# Varying a minibinder against a phage head-tail joining protein

The target was a phage head-tail joining protein from Phyllobacteriaceae.

Target sequence: MTGAGVLNNRFTVQRDVAEPDWTGHPGDPDWQDQFTVWGKITFMRGGETVIAARLTAKQPAILTIRISAQALTILPSDRIVDARTGEMFNIREQPRRSRDDSGLLEMLIEAGVT

Starting binder: SDYMRAAVQALNRDQLIFVRRIARKALPDLTRRIESLKRQWRRARRSPMASSATDRKYAQGIENAAEQYPEVREELGYVEALL

The two are predicted to dock like this:
Amino acid sequence: MTGAGVLNNRFTVQRDVAEPDWTGHPGDPDWQDQFTVWGKITFMRGGETVIAARLTAKQPAILTIRISAQALTILPSDRIVDARTGEMFNIREQPRRSRDDSGLLEMLIEAGVT
Amino acid sequence: SDYMRAAVQALNRDQLIFVRRIARKALPDLTRRIESLKRQWRRARRSPMASSATDRKYAQGIENAAEQYPEVREELGYVEALL
Repeated sequence: MTGAGVLNNRFTVQRDVAEPDWTGHPGDPDWQDQFTVWGKITFMRGGETVIAARLTAKQPAILTIRISAQALTILPSDRIVDARTGEMFNIREQPRRSRDDSGLLEMLIEAGVT
Repeated sequence: SDYMRAAVQALNRDQLIFVRRIARKALPDLTRRIESLKRQWRRARRSPMASSATDRKYAQGIENAAEQYPEVREELGYVEALL
């Protein structure tokens, strides 16, 4: 099995499709499910991670998924929802191919919504 | 699905070839994963420490791989139709 054989959790990619109101002001967000994929979250370790969590009350992590046509459509403005738990994560950087496994896409995520 | 078809249609030829290669490898890998999990489950059930949690773990792993298989196959079908 590939190194990605431990992609054991389901994650739904959501996109805010809200249109600005007639005045150009943002309305309420309209998060629409785009697709659900298998993935794995790996929480970051180290001193900088502890300091960042203390200052922002957010936990940084890496979401790893299989590269696919759907995965390549993910935008940094999308958000991630754990389909089992409902936990929400913001995407913080453009998803990119894994340096360790060219069949995997990685993205920096953070728990919680501000 | 409509989103998967649309995503495939947005890819250029080099991207389509790359996704085809990945998808073609992934299908037999998923089959081997399922068979490996079945063997591991049979061994785990012989342990005196086996429980309903043991069964749920392996059943979930098999279901995960089995659910991924048709998604990969659908994607491969769309990609091959464009190449």

Nothing was measured in a laboratory: all structures and effects on binding were computed.

## Trial 1

Changing binder tyrosine 3 to asparagine, leucine 11 to serine and serine 52 to proline gave a variant predicted to bind better than the start. It became the working design.

Positions 3 and 11 lost their respective contacts with target Gln34 and Ala69, while position 52 had no lasting contact before or after. The binder shifted, bringing its Gln15 against target Leu72 and its Phe18 against target Ser102 and Gly103, but breaking its Glu75 salt bridge to target Arg66. No single change could be credited.

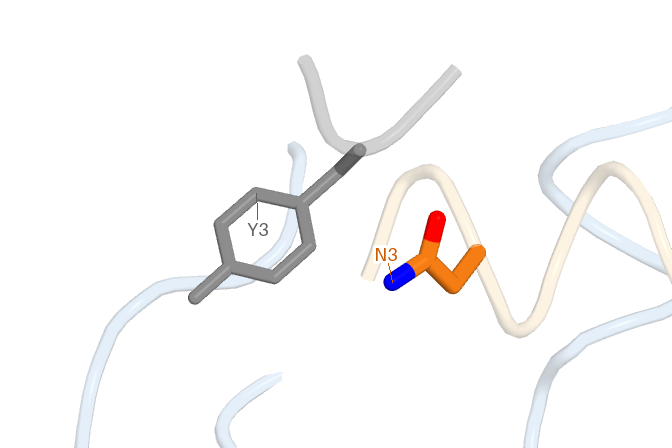
Tyrosine 3 to asparagine, with the old side chain gray and the new orange; target residues, blue in close-ups, were too distant to draw. In every panel, a dashed line is a polar contact in that particular model; the discussion ignores those that don't recur across predictions.

## Trial 2

With phenylalanine 18 changed to leucine, the binder was predicted to bind far worse than the working design. The ring had rested against target Ile67, Arg97, Ser102 and Gly103, and without it the binder could not be placed reliably. Leucine is also hydrophobic, so the ring's size and flatness probably mattered.

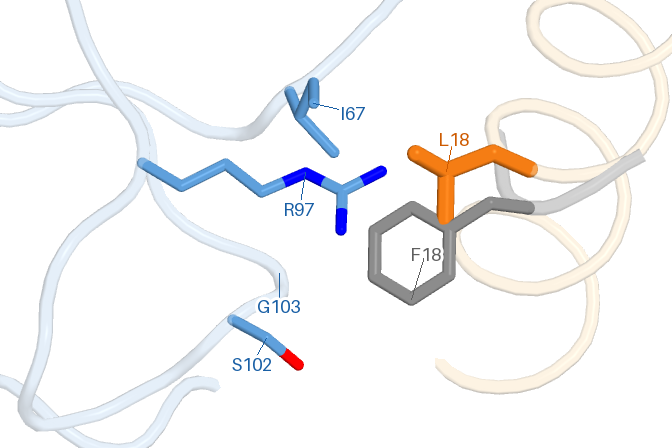
Phenylalanine 18 to leucine, overlaid on the earlier pose beside target Ile67, Arg97, Ser102 and Gly103.

## Trial 3

Glutamine 9 to leucine, phenylalanine 18 to glutamate and asparagine 64 to tyrosine together made predicted binding far worse. No dependable complex emerged. Binder Gln9 had lacked a stable contact, and Asn64 had touched target Trp38. Replacing the Phe18 ring with a charge was a plausible cause, though not isolated.

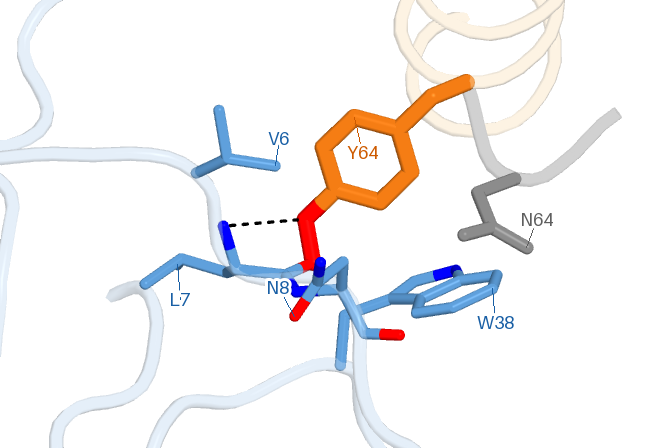
Asparagine 64 to tyrosine, near target Val6, Leu7, Asn8 and Trp38.

## Trial 4

A variant combining methionine 4 to glycine, phenylalanine 18 to isoleucine and glutamate 71 to aspartate was predicted to bind far worse. Its placement was uncertain. Besides losing the ring, it removed a side chain that had touched target Arg15 and shortened the acid paired with target Arg10. Glycine may also have loosened the first helix.

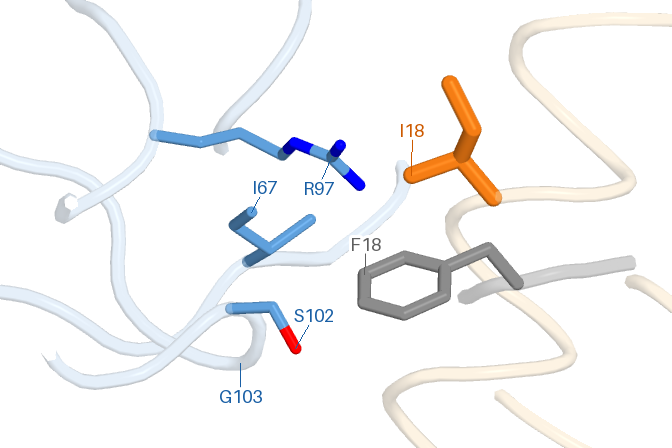
Phenylalanine 18 to isoleucine, near target Ile67, Arg97, Ser102 and Gly103.

## Trial 5

Changing serine 11 to leucine restored the starting residue, and the binder was predicted to bind far better. This became the working design.

Where serine had made no lasting contact, leucine reached from its loop to target Ala69, probably supplying a hydrophobic anchor. The binder shifted again, and its Asn3 now lay against target Phe35 and hydrogen-bonded to target Gln70 and the Gln34 backbone. Contacts with target Leu72, Ser102 and Gly103 that binder Gln15 and Phe18 had gained in trial 1 disappeared.

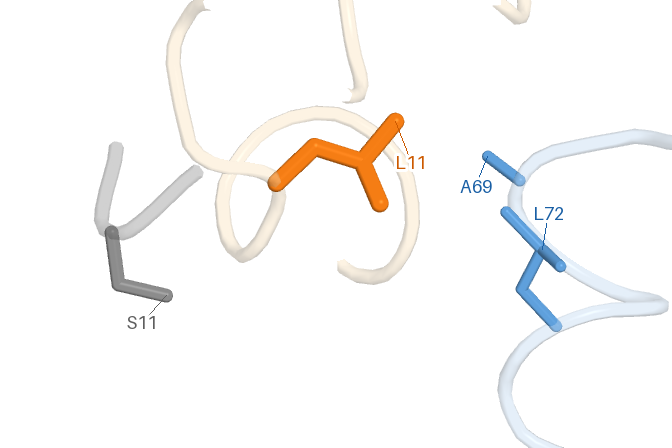
Serine 11 to leucine, shown in the new pose with target Ala69 and Leu72.

## Trial 6

Asparagine 64 to valine, glutamine 68 to methionine and valine 72 to glutamate, all in the third helix, gave a design predicted to bind worse. Positions 64 and 68 still touched target Trp38 but lost their hydrogen bonds to target Asn8, Arg66 and the Leu7 backbone. A new salt bridge from binder Glu72 to target Arg66 apparently did not compensate.

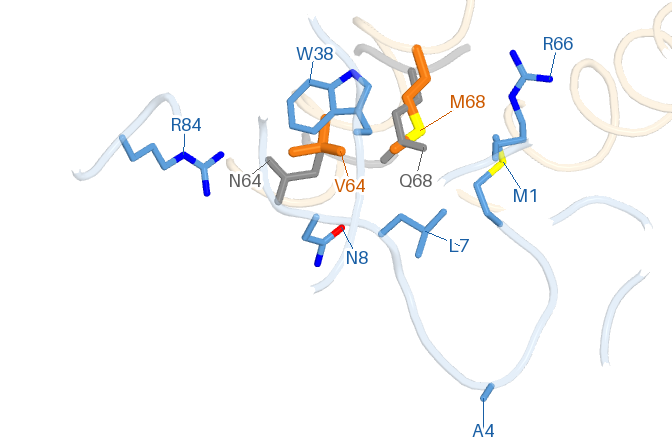
Glutamine 68 to methionine and asparagine 64 to valine, near target Leu7, Asn8, Trp38 and Arg66.

## Trial 7

After alanine 7 to tyrosine, lysine 38 to arginine and alanine 59 to glutamate, predicted binding was about the same, so the working design stood. Tyr7 kept alanine's contacts with target Ala69 and Gln70 and added Phe35 and Thr73. However, binder Asn3 lost target Phe35 and binder Met4 lost target Gln70, suggesting an even trade. Neither 38 nor 59 engaged the target steadily.

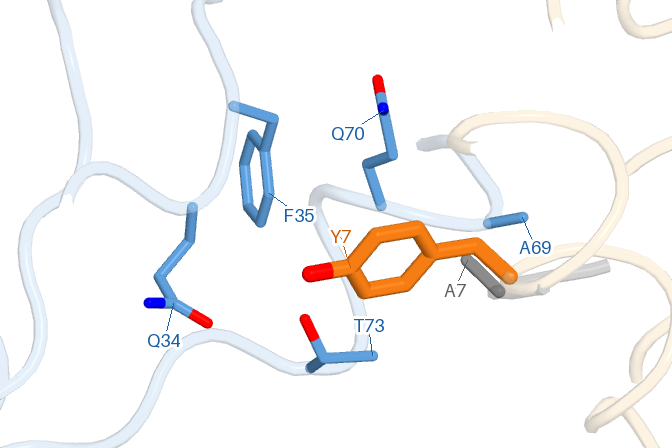
Alanine 7 to tyrosine, among target Gln34, Phe35, Ala69, Gln70 and Thr73.

## Trial 8

On its own, glutamate 75 to serine made predicted binding far worse. The glutamate had lain against target Ser68 and hydrogen-bonded to the Ala69 backbone. Serine was probably too short to do the same, and the variant had no trustworthy position on the target.

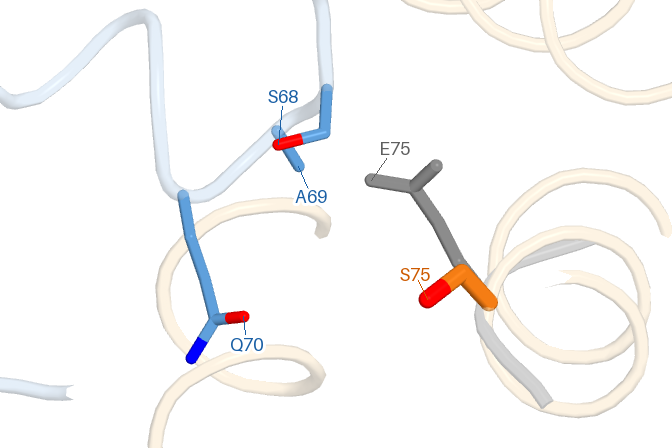
Glutamate 75 to serine, overlaid on the earlier pose beside target Ser68, Ala69 and Gln70.

## Trial 9

This trial changed methionine 4 to tyrosine, glutamine 68 to isoleucine and glutamate 71 to leucine, and the result was predicted to bind far worse. No reliable arrangement was found. Binder Met4 had touched target Gln70, but the likelier problem was that nonpolar side chains at 68 and 71 could keep neither the hydrogen bonds to target Leu7 and Arg66 nor the salt bridge to Arg10.

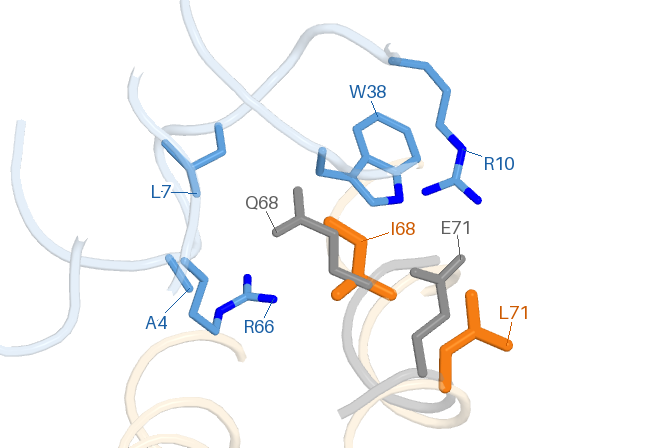
Glutamine 68 to isoleucine and glutamate 71 to leucine, superimposed near target Leu7, Arg10, Trp38 and Arg66.

## Trial 10

With asparagine 3 to tyrosine, valine 8 to phenylalanine and glutamine 68 to valine, the binder was predicted to bind far worse. It could not be positioned with confidence. Two hydrogen-bonding amides were gone, and phenylalanine may have crowded target Ala69, where valine had fitted.

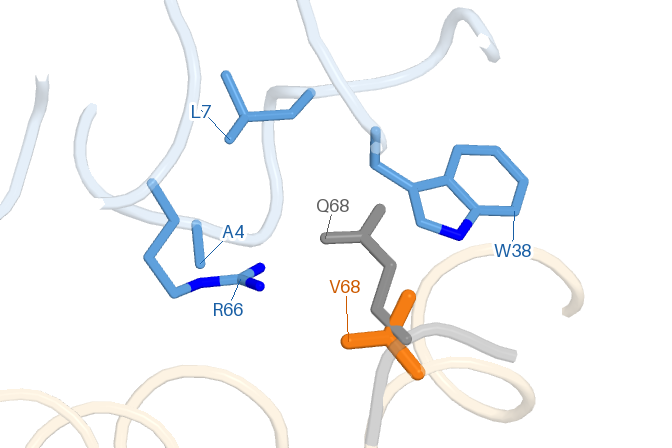
Glutamine 68 to valine, overlaid on the earlier pose beside target Ala4, Leu7, Trp38 and Arg66.

## Trial 11

Glycine 61 to asparagine, asparagine 64 to tryptophan and valine 72 to glutamate led to far worse predicted binding. In a shifted pose, Asn61 hydrogen-bonded to target Arg84, while position 64 left target Asn8 and Trp38 for Arg10, Ala83 and Arg84. Position 72 lost target Arg66, and binder Asn3 lost its hydrogen bonds. The bulky tryptophan may have displaced the binder.

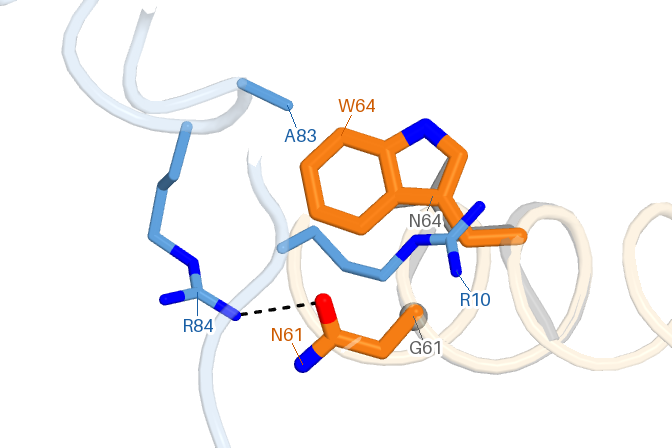
Asparagine 64 to tryptophan and glycine 61 to asparagine, in the new pose near target Arg10, Ala83 and Arg84.

## Trial 12

The combination of leucine 11 to phenylalanine, isoleucine 22 to histidine and glutamate 71 to aspartate was predicted to bind worse. Phe11 kept target Ala69 and added Leu72, but His22, in the second helix, held only target Ile67, losing Arg66 and Gly103. Asp71 made no salt bridge to target Arg10, probably because it was one carbon shorter.

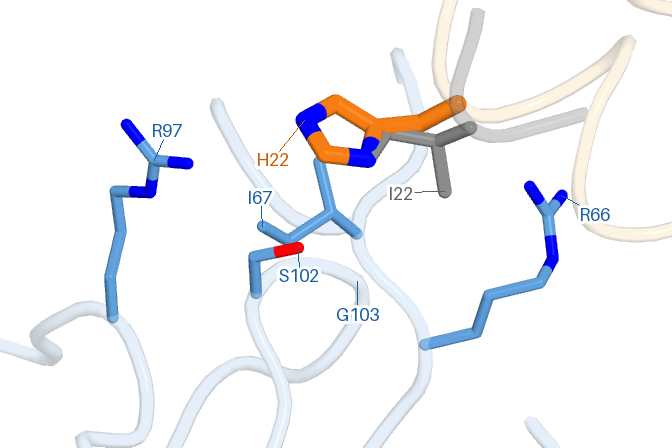
Isoleucine 22 to histidine, near target Arg66, Ile67 and Gly103.

## Trial 13

Changing leucine 11 to valine, valine 19 to leucine and asparagine 64 to tyrosine yielded a binder predicted to bind far worse. The old side chains had met target Ala69, Ser68, and Asn8 with Trp38, respectively. Without a credible new complex, contacts could not show which change mattered.

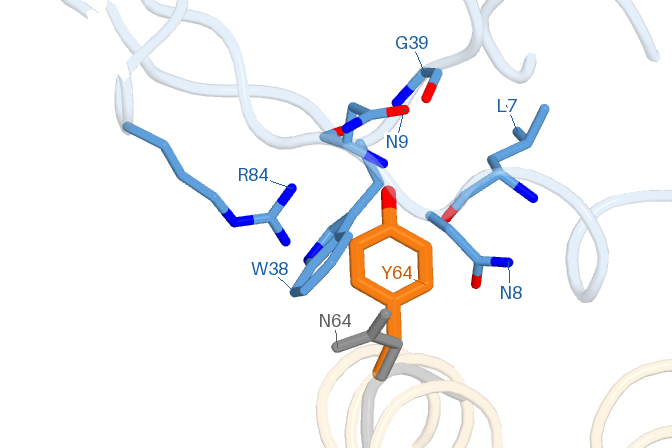
Asparagine 64 to tyrosine, superimposed on the earlier pose near target Leu7, Asn8 and Trp38.

## Trial 14

When glutamate 75 was changed to threonine, the binder was predicted to bind far worse. Its position became uncertain. Like serine, threonine offers a short, neutral hydroxyl side chain, suggesting that the bond to the target's Ala69 backbone needed glutamate's reach, charge or both.

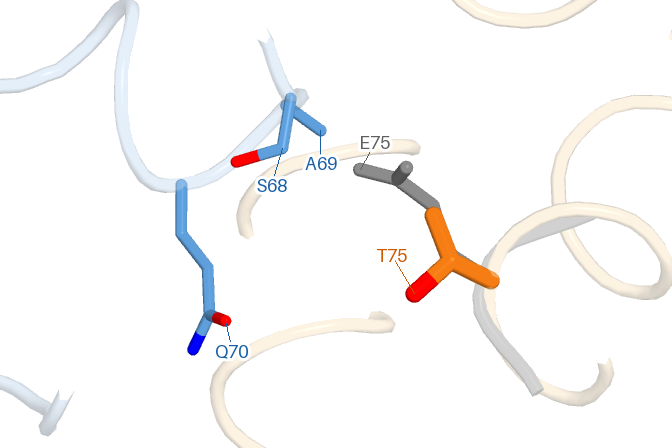
Glutamate 75 to threonine, overlaid on the earlier pose beside target Ser68, Ala69 and Gln70.

## Trial 15

Phenylalanine 18 to arginine, valine 72 to leucine and glutamate 75 to glutamine left predicted binding far worse. The binder moved: position 18 lost target Ile67 and Arg97, position 72 lost target Arg66, and Gln75 met target Ile51 instead of Ser68 and Ala69. Repulsion between the new arginine and target Arg97 may have contributed.

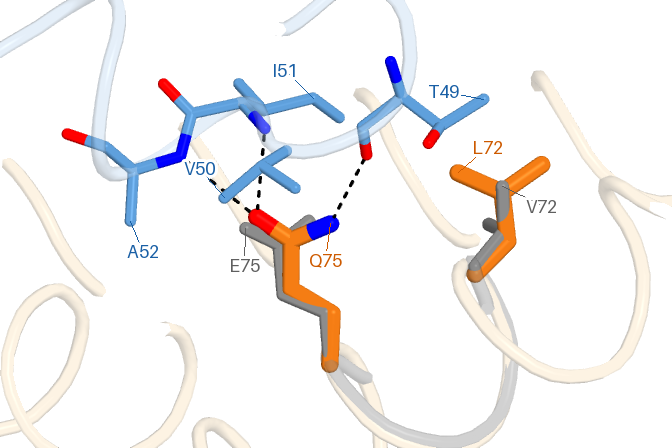
Glutamate 75 to glutamine and valine 72 to leucine, in the new pose near target Thr49, Val50, Ile51 and Ala52.

## Trial 16

A design carrying asparagine 3 to tryptophan, isoleucine 22 to threonine and glutamate 75 to leucine was predicted to bind far worse. It found no convincing fit. Losing Glu75 might have sufficed, given trials 8 and 14, although Asn3 and Ile22 had also engaged the target.

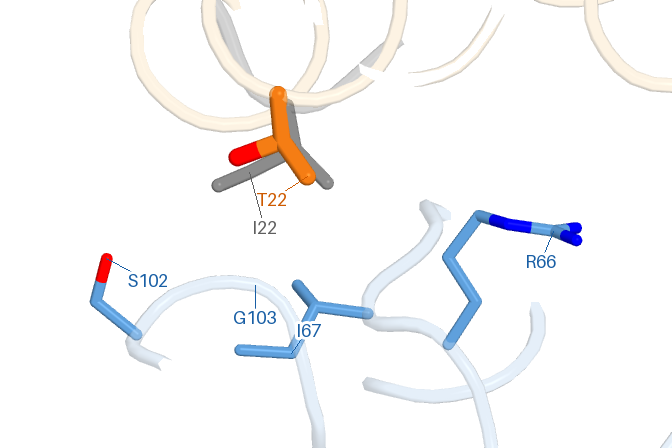
Isoleucine 22 to threonine, superimposed on the earlier pose near target Arg66, Ile67, Ser102 and Gly103.

## Trial 17

For alanine 7 to tyrosine, alanine 59 to glutamate and glutamate 63 to alanine, the prediction was far worse binding. No reliable complex resulted, which the contacts did not explain: the first two changes had been tolerated in trial 7, and binder Glu63 had no stable partner on the target.

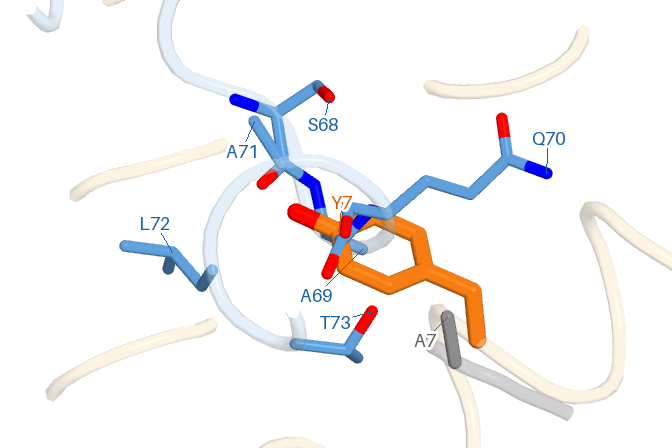
Alanine 7 to tyrosine, overlaid on the earlier pose beside target Ala69, Gln70 and Thr73.

## Trial 18

With asparagine 3 changed to histidine, the binder was predicted to bind about as well, and the working design was retained. Histidine touched target Gln34, Phe35 and Gln70 and kept the Gln70 hydrogen bond, perhaps offsetting the lost bond to the Gln34 backbone.

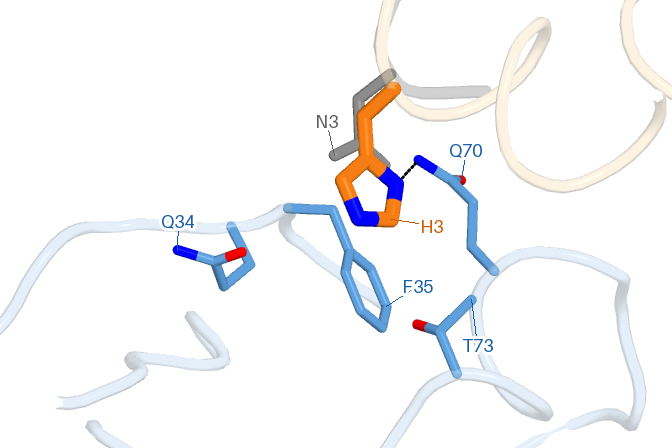
Asparagine 3 to histidine, near target Gln34, Phe35, Gln70 and Thr73.

## What the target wants from a binder

The best design came from trial 5 and was predicted to bind far better than the start. It differed only by tyrosine 3 to asparagine and serine 52 to proline, whose effects were never separated.

Final binder: SDNMRAAVQALNRDQLIFVRRIARKALPDLTRRIESLKRQWRRARRSPMASPATDRKYAQGIENAAEQYPEVREELGYVEALL

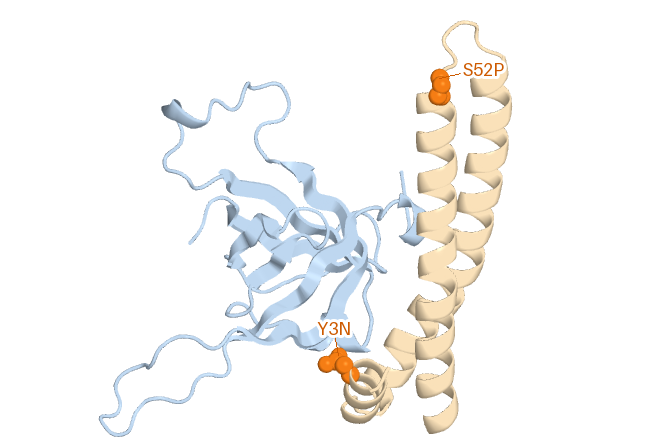
The final complex, with the target pale blue, the binder pale orange and side chains differing from the start as orange spheres.

The predictions most clearly favored three binder residues, each tested alone: hydrophobic Leu11 against target Ala69, aromatic Phe18 against target Ile67 and Arg97, and long, acidic Glu75 at the target's Ala69 backbone. Position 3 accepted asparagine or histidine, both hydrogen-bonding to target Gln70.

Less directly, combined changes favored the binder's Asn64 and Gln68 amides beside target Trp38, its Glu71 paired with target Arg10, and its nonpolar Ile22 and Val72 against target Arg66. The predictions argued against serine at 11, nonaromatic residues at 18 and short side chains at 75, and more tentatively against bulky rings at 64, nonpolar residues at 68 and a shortened acid at 71.